A binder at this site has to cover a helical surface where charged and polar side chains sit among greasy ones. Burying the greasy groups is generally favorable, but burying their charged neighbors costs them their water, which the binder must replace with suitable partners. The target is a stress-response A/B barrel domain-containing protein, and the binder is a nanobody. Every structure and binding effect described here comes from computational prediction, not laboratory measurement.

Target sequence: MSANLSASLRHVVLFAFKDAAGADEIDAIASDFATLKNAIPAVAGFEWGTNVSPEGLNQGFTHCFTLSFRSVEDRDAYLVHPEHQRFVSTLGGLLEKSLVIDYWAQEE

Starting nanobody: QVQLVETGGGLVQPGGSLRLSCAASGFPVRILYSGWARQVPGKGLEWVSYIKEDGSIYYQDSVKGRFTISRDNAKSTVYLQMNSLKPEDTAVYYCATLSLFEDLPFPTASWGQGTQVTVSS

Predicted starting complex, target first:
């Protein structure tokens, strides 16, 4: 058994922004989201990026944020954490839609 | 929105018991999670126990067998019975819910004001 068992629960969040959302506001949201990994101990991993797929199949989603957790309990602690809820409150009016998928990462 | 009011904290000796209550008001479409988190001095916020929408219950390992969460839907109240209390249970305990509201695009957490639990001889 490996002592380096990773945080294998993934919480993937995709954002599509309204046309009226300004580039500076969108950048601030991405930066603010990134701060949560340091503010919330339950977050074991965090990465994000913007769509660079040439296929045109992103359905309006431009930003993808992937968080990793060691357990369901840590993911649940993240969801209700005051810093996460503060972040969520800043999204109002700017998002057209979001898509959230949680899954256990599979080897291979 | 949901408002949460906690009662039942206090000072107790090791081995003692306390019962926390959390009365909720508001009109969510669905309550996804309800339960208790705590802020231990020198540590971050951690879940203690919660009840999911489907009725399944979580307990943190350190409280399993000593704490019991329950819910009275008629009174919109969640309880945490804390038995065999230890000094390491000393914390501010917060009632928390995660709920869906008709007019909001994301689940919204609600937090109580917090109630201090101190276990000391």
């Amino acid at each position: 058994m490996s002592a380096n068992l990773s945080a294998s629960l993934r919480h993937v969040v995709l954002f599509a922004f309204k046309d009226a959302a300004g580039a500076d506001e969108i950048d601030a949201i991405a930066s603010d989201f990134a701060t949560l990994k340091n503010a919330i101990p339950a977050v074991a991993g965090f990465e994000w990026g913007t769509n660079v797929s040439p296929e045109g199949l992103n359905q309006g989603f431009t930003h993808c944020f992937t968080l990793s957790f060691r357990s369901v309990e840590d993911r649940d602690a993240y969801l209700v954490h005051p810093e996460h809820q503060r972040f969520v409150s800043t999204l109002g009016g700017l998002l057209e839609k979001s898509l959230v998928i949680d899954y256990w990462a599979q080897e291979e | 929105q949901v408002q949460l009011v906690e009662t039942g904290g206090g000072l107790v000796q090791p081995g003692g018991s306390l019962r926390l209550s959390c009365a909720a008001s508001g009109f969510p479409v669905r309550i996804l999670y309800s339960g208790w988190a705590r802020q231990v001095p020198g540590k971050g916020l951690e879940w203690v126990s919660y009840i999911k929408e489907d009725g399944s219950i979580y307990y943190q390992d350190s409280v399993k067998g000593r704490f019991t969460i329950s819910r009275d839907n008629a009174k919109s109240t969640v309880y945490l019975q804390m038995n065999s209390l230890k000094p390491e249970d000393t914390a501010v305990y917060y009632c928390a819910t995660l709920s869906l509201f008709e007019d909001l695009p994301f689940p919204t957490a609600s937090w109580g004001q917090g109630t201090q639990v101190t276990v000391s001889s």

Numbering runs sequentially along each chain, with no antibody scheme. In the starting model, the binder's Tyr33 (CDR1) and Tyr50 (CDR2) hydrogen-bond to target Asp76, and its Tyr58 rests on target Glu73. Framework residues Trp47 and Trp111 flank target Val80, while CDR3 extends from target Leu79 toward Leu95. All substitutions are in the binder, and each round builds on the working design, the best one up to that point.

## Round 1: K52S and L98K

The predicted effect of K52S with L98K is a large reduction in binding relative to the starting design. The variant has no reliable docked position. Before the change, binder Lys52 in CDR2 only grazes target Val72 and Asp76, while binder Leu98 in CDR3 lies against target Leu79 and Val80. Putting a charge on that hydrophobic patch is a plausible cause, though the serine may contribute.

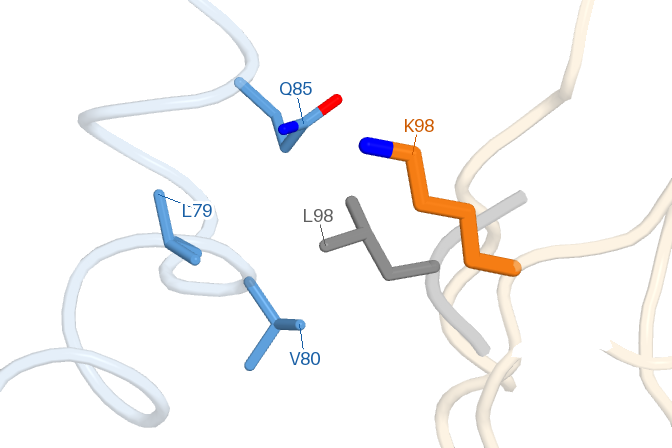
L98K laid onto the earlier pose near target Leu79, Val80 and Gln85, with the old side chain gray, the new one orange and target residues blue. In every panel, a dashed line is a polar contact in that particular model; the text goes by what most predictions agree on, which may be fewer bonds.

## Round 2: Y33K and Y50H

With Y33K and Y50H, the binder is predicted to be far looser than the working design. Both original tyrosines cover target Asp76 and hydrogen-bond to it, and without them no convincing complex forms. Lysine and histidine can each partner a carboxylate in principle, but they may lack the shape to do so here.

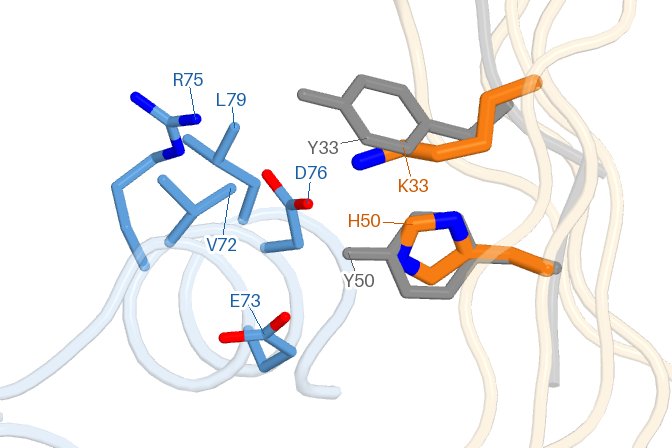
Y33K and Y50H laid onto the earlier pose beside target Glu73, Arg75 and Asp76.

## Round 3: F106Y

F106Y improves predicted binding and becomes the working design. In CDR3, binder Phe106 contacts target Val88, Leu91 and Leu95, whereas the tyrosine keeps only Val88. Meanwhile, binder Tyr33 moves its hydrogen bond from the side chain of target Asp76 to the backbone and gains contact with Val80. The local contacts do not explain the gain, which may come from a slight reseating of the binder.

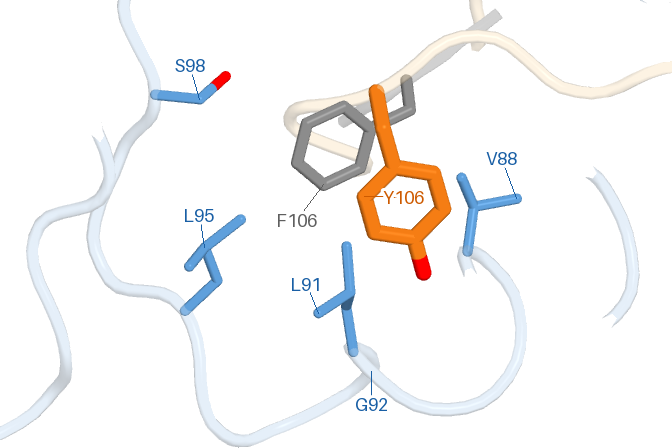
F106Y beside target Val88, Leu91 and Leu95.

## Round 4: Y33H

Y33H sends predicted affinity sharply down. Binder Tyr33 spans target Asp76 and Val80, and the histidine variant finds no dependable pose. The smaller, more polar ring probably covers the valine poorly.

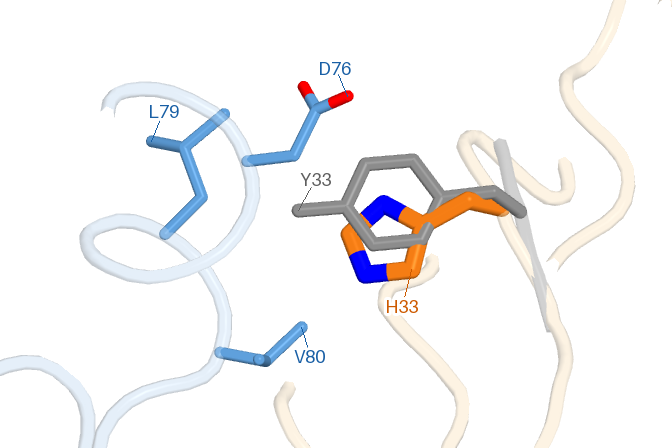
Y33H laid onto the earlier pose near target Asp76, Leu79 and Val80.

## Round 5: Y50M

In the modelled complex, Y50M is a strongly affinity-reducing change. Binder Tyr50 offers target Asp76 both a ring and a hydroxyl, and with methionine the docking becomes uncertain. A flexible, largely nonpolar chain presumably does little to compensate the carboxylate for lost water.

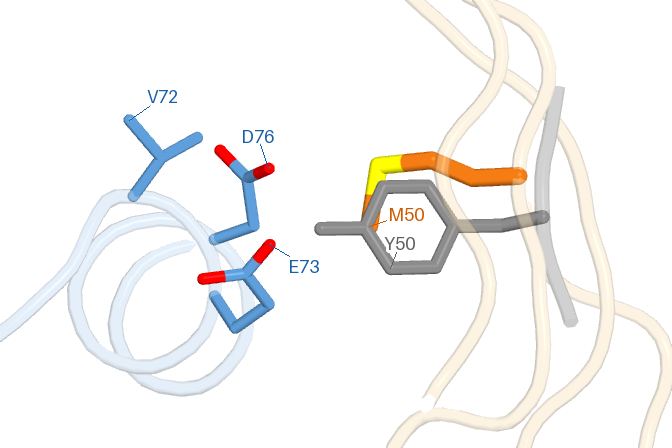
Y50M near target Val72, Glu73 and Asp76.

## Round 6: Y33F and Y106R

Judged against the working design, Y33F with Y106R reduces predicted binding. Binder Phe33 still covers target Asp76 and Val80 but cannot make the hydrogen bond to the Asp76 backbone. Binder Arg106 keeps the contact with target Val88, while neighboring Pro105 loses a backbone hydrogen bond to target Ser98. Either loss could matter, and this pair does not separate them.

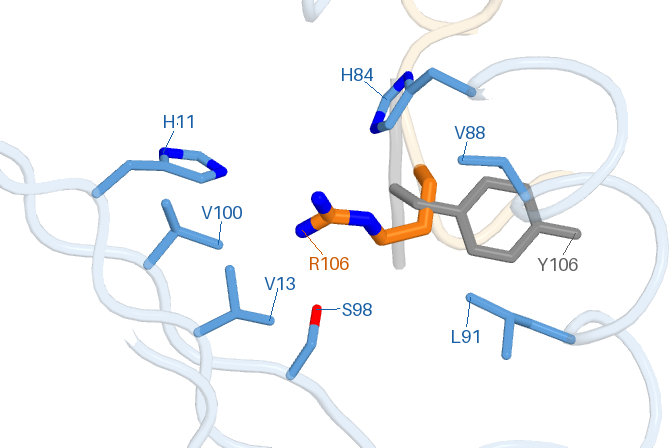
Y106R among target Val88, Leu91 and Ser98.

## Round 7: Y33H and P107I

The variant carrying Y33H and P107I is expected to bind much more loosely than the working design. It has no trustworthy pose. Binder Pro107 in CDR3 only brushes target Gln85 and Val88 beforehand. Because Y33H alone has the same outcome, this round says little about isoleucine at 107.

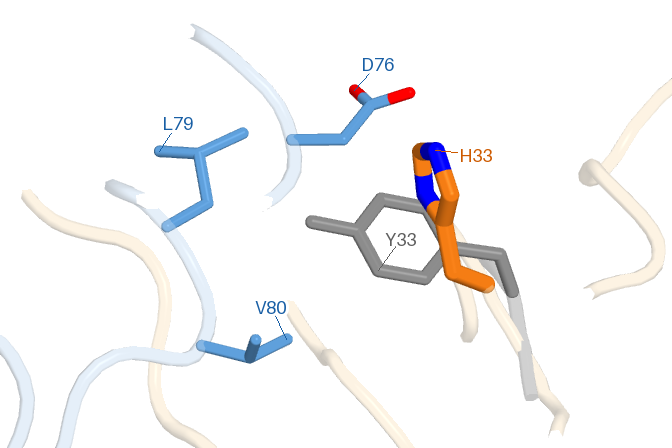
Y33H laid onto the earlier pose beside target Asp76, Leu79 and Val80.

## Round 8: Y33F and K52Y

Together, Y33F and K52Y boost predicted binding, and both enter the working design. Binder Lys52, which by now forms a salt bridge with target Asp76, also lies close to the like-charged target Arg75. Tyr52 replaces that arrangement with a neutral hydrogen bond and ring contact to Asp76. Binder Phe33 gives up its hydrogen bond but still covers Asp76 and Val80.

The binder's Trp47 also gains contact with target Glu73 and Asp76, and a hydrogen bond to the Glu73 backbone. A reasonable reading is that the pair satisfies the aspartate without repelling the arginine, and lets the framework settle closer.

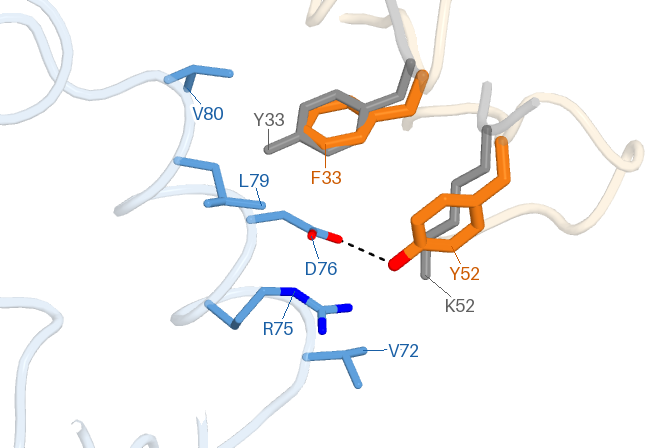
Y33F and K52Y around target Arg75, Asp76 and Val80.

## Round 9: Y50K and A109I

Predicted affinity falls steeply for Y50K with A109I. No credible complex emerges. The lysine removes the aromatic partner that binder Tyr50 gives target Asp76. In CDR3, binder Ala109 touches target Val80 and hydrogen-bonds through its backbone to Gln85, so a branched side chain may crowd this close approach. Either substitution could be responsible.

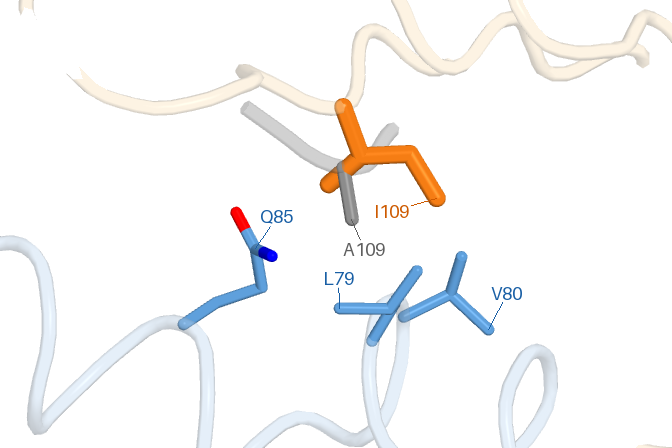
A109I beside target Leu79, Val80 and Gln85.

## Round 10: F33Y

The reversion F33Y is computed to be a strongly affinity-reducing change. Binder Tyr33 regains its hydrogen bond to the backbone of target Asp76, and binder Trp111 gains contact with target Pro82. However, binder Tyr50 loses its hydrogen bond to Asp76, and Trp47 loses both its Asp76 contact and its bond to the Glu73 backbone.

This isolates the value of Phe33 when Tyr52 is present. A third hydroxyl near the aspartate appears to disturb the arrangement of the whole cluster.

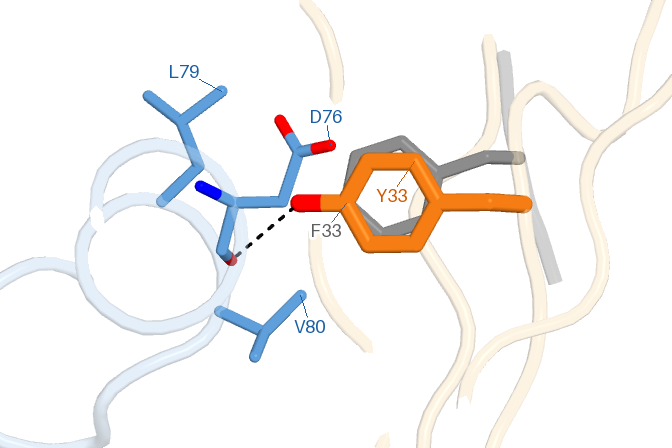
F33Y near target Asp76, Leu79 and Val80.

## Round 11: Y58K and A109Y

The modelled effect of Y58K with A109Y is a large loss of binding. The variant cannot be placed with confidence. Binder Tyr58 in CDR2 rests on target Glu73, where lysine might offer charge pairing at the cost of a flat surface. Tyrosine at 109 adds considerable bulk beside target Val80 and Gln85, so any benefit of the lysine could be masked.

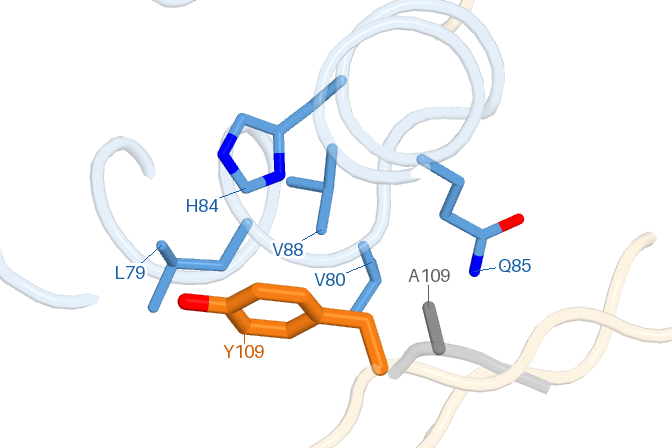
A109Y among target Val80, His84, Gln85 and Val88.

## Round 12: A109H

With A109H alone, the binder is predicted to be far looser than the working design. Alanine's close fit against target Val80 and Gln85 gives way to an unresolved pose. All three larger residues tried at 109 accompany this outcome despite their different chemistry, which suggests a lack of room.

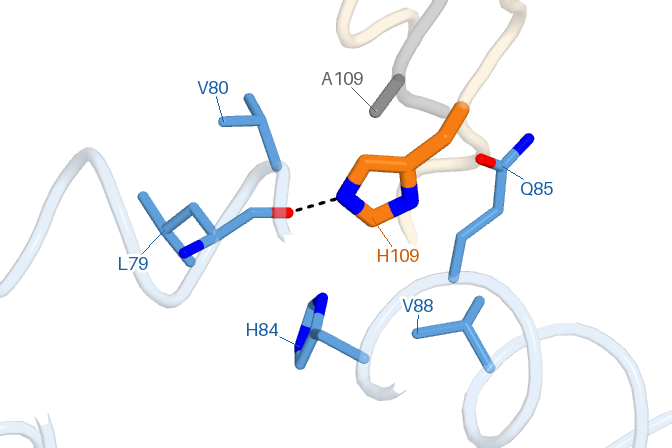
A109H beside target Val80, His84 and Gln85.

## Round 13: P105T and Y106R

P105T with Y106R leaves predicted binding about where it was, and neither is kept. Binder Pro105 makes only a glancing contact with target Ser98, and threonine makes no lasting contact. Binder Arg106 lies against target Val88 as the tyrosine does, perhaps using the nonpolar stretch of its side chain. An aromatic ring at 106 therefore seems dispensable in this combination.

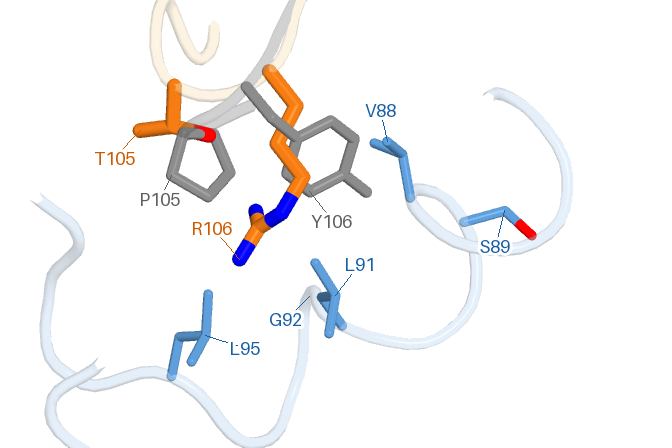
P105T and Y106R near target Val88, Leu91 and Leu95.

## Round 14: Y50W

Y50W moves predicted affinity down. The larger ring spreads over target Glu73, Asp76, Ala77 and Val80, but hydrogen-bonds to the Glu73 backbone in place of the Asp76 side chain. Binder Trp47 loses its own bond to that backbone and its contacts with Asp76 and Val80. It bonds to target Asp74 instead, while binder Trp111 picks up target Pro82. The new tryptophan seems to displace a useful neighbor while leaving the aspartate less well served.

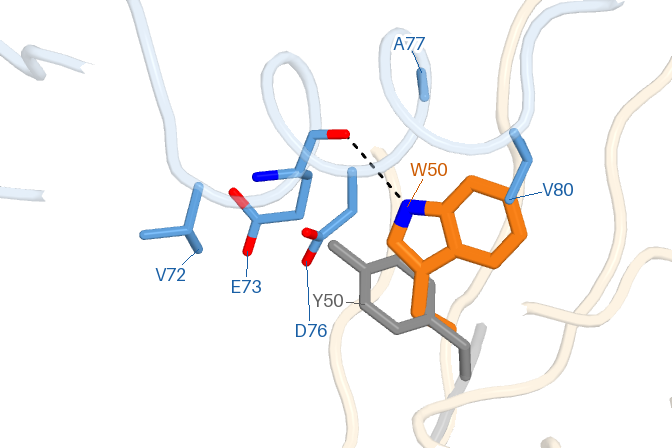
Y50W against target Glu73, Asp76, Ala77 and Val80.

## Round 15: Y58I and Y106G

In the predicted complex, Y58I with Y106G greatly reduces affinity. The binder has no well-defined placement. Isoleucine removes the ring that lies on target Glu73, and glycine removes the side chain covering target Val88 while probably loosening CDR3. The two effects cannot be told apart.

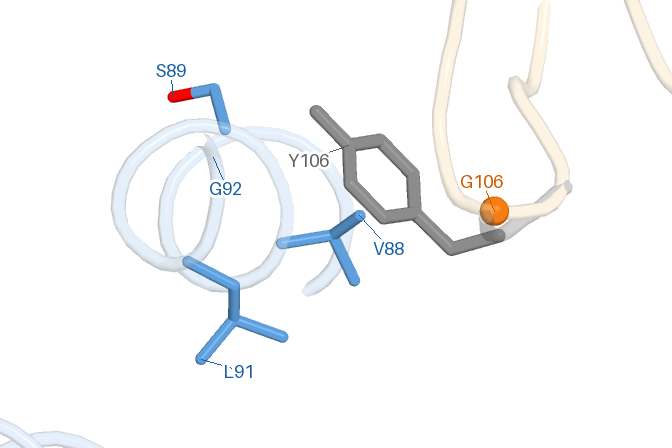
Y106G laid onto the earlier pose near target Val88, Ser89 and Leu91.

## Round 16: F33H

Against the working design, F33H causes a large predicted drop in binding. Binder Phe33 covers target Asp76 and Val80, and histidine again leaves the docking uncertain. Since this happens with either lysine or tyrosine at binder position 52, position 33 appears to need a larger, less polar ring than histidine's.

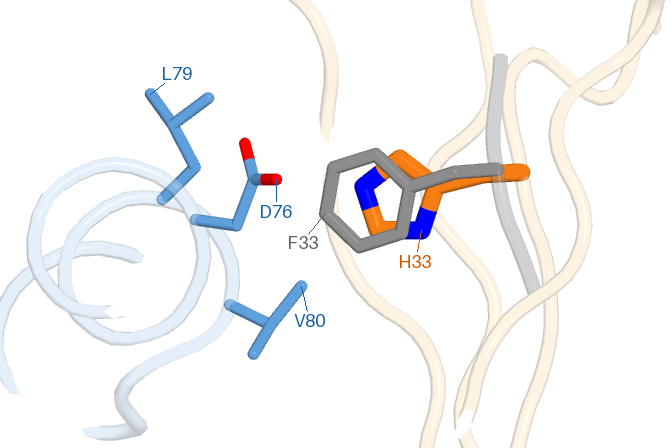
F33H beside target Asp76, Leu79 and Val80.

## Round 17: L98P

The L98P binder is expected to be much looser than the working design. It yields no reliable complex. Proline cannot reach as far as binder Leu98 toward target Leu79 and Val80, and it may distort the backbone at the base of CDR3. Loss of hydrophobic cover would account for both this result and the earlier variant containing L98K.

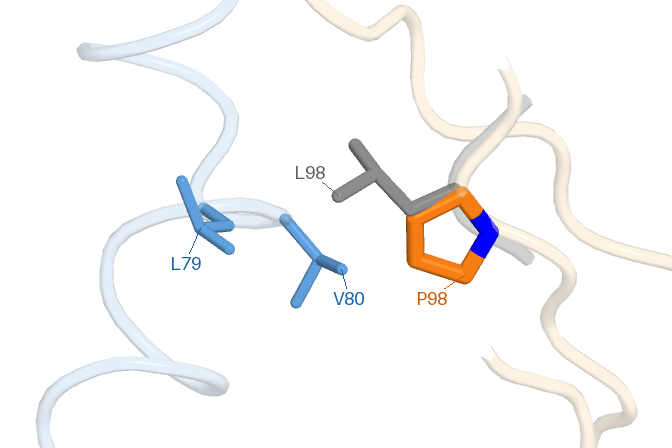
L98P near target Leu79 and Val80.

## Round 18: P28T and T108R

P28T and T108R together raise predicted binding, and both join the working design. Binder position 28 in CDR1 has no persistent target contact as either proline or threonine. In CDR3, binder Arg108 only skims target Gln85, as the threonine does. The contacts do not explain the gain, and neither substitution can be credited alone.

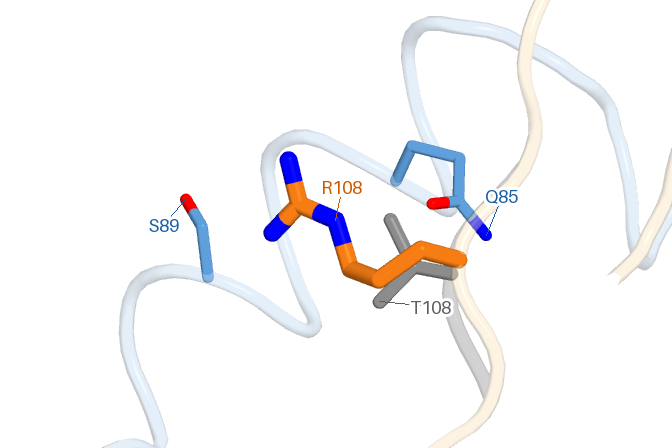
T108R near target Gln85 and Ser89.

## Round 19: D54G and R108L

Predicted affinity is essentially flat for D54G with R108L, so the working design is unchanged. Binder position 54 in CDR2 has no sustained contact in either form, and Leu108 lightly touches target Gln85 and Val88. Binder Pro105 gains contact with target Leu95 and a backbone hydrogen bond to Ser98, and binder Tyr106 reaches target Leu91. Binder Ala109, however, loses its packing against Gln85. These shifts may offset one another.

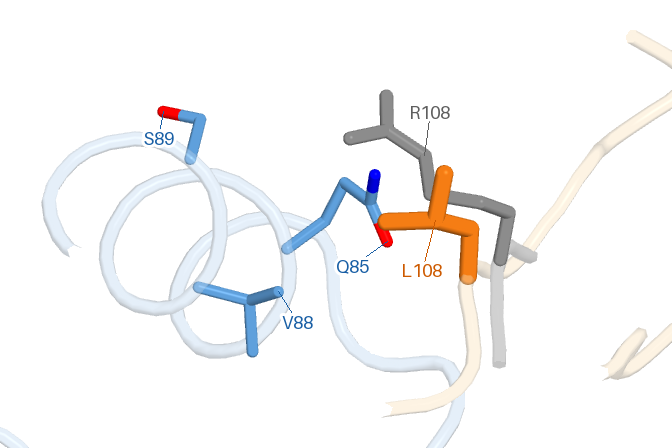
R108L beside target Gln85, Val88 and Ser89.

## What the target asks of a binder

The best design overall comes from round 18 and carries P28T, Y33F, K52Y, F106Y and T108R. It is predicted to bind far better than the starting nanobody, although confidence in its modelled interface is only moderate.

Final sequence: QVQLVETGGGLVQPGGSLRLSCAASGFTVRILFSGWARQVPGKGLEWVSYIYEDGSIYYQDSVKGRFTISRDNAKSTVYLQMNSLKPEDTAVYYCATLSLFEDLPYPRASWGQGTQVTVSS

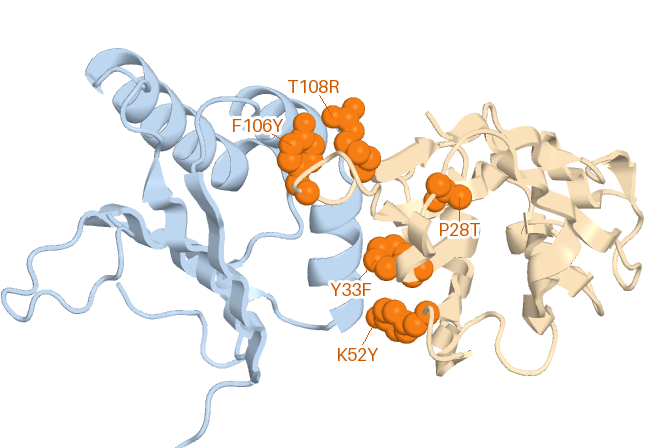
The whole final complex, with the target pale blue, the binder pale orange and side chains that differ from the start as orange spheres.

The predictions favor a neutral aromatic cluster around target Asp76. Binder Tyr50 and Tyr52 supply the hydrogen bonds, while Phe33 bridges to target Val80 without adding a hydroxyl. These positions are best chosen together, since tyrosine at 33 fares poorly alongside Tyr52. Histidine at 33 and methionine or tryptophan at 50 are disfavored even on their own.

Around target Leu79 and Val80, the models favor a hydrophobic side chain such as leucine at binder position 98, and a small one at 109, whose backbone bonds to target Gln85. Proline at 98 and bulk at 109 are to be avoided. Framework Trp47 and Trp111 contribute packing and hydrogen bonds to the target backbone but are never substituted. Binder Tyr58 on target Glu73 is worth keeping provisionally, as it is only changed in pairs.

The far end of the site looks more tolerant. Binder position 106 covers target Val88, with tyrosine preferred to phenylalanine and arginine tolerated in one pairing. Binder Thr28 and Arg108 are favored together, for reasons the contacts leave open. Across the interface, the predictions argue against gaining extra contact at the expense of the cluster around target Asp76 and Val80.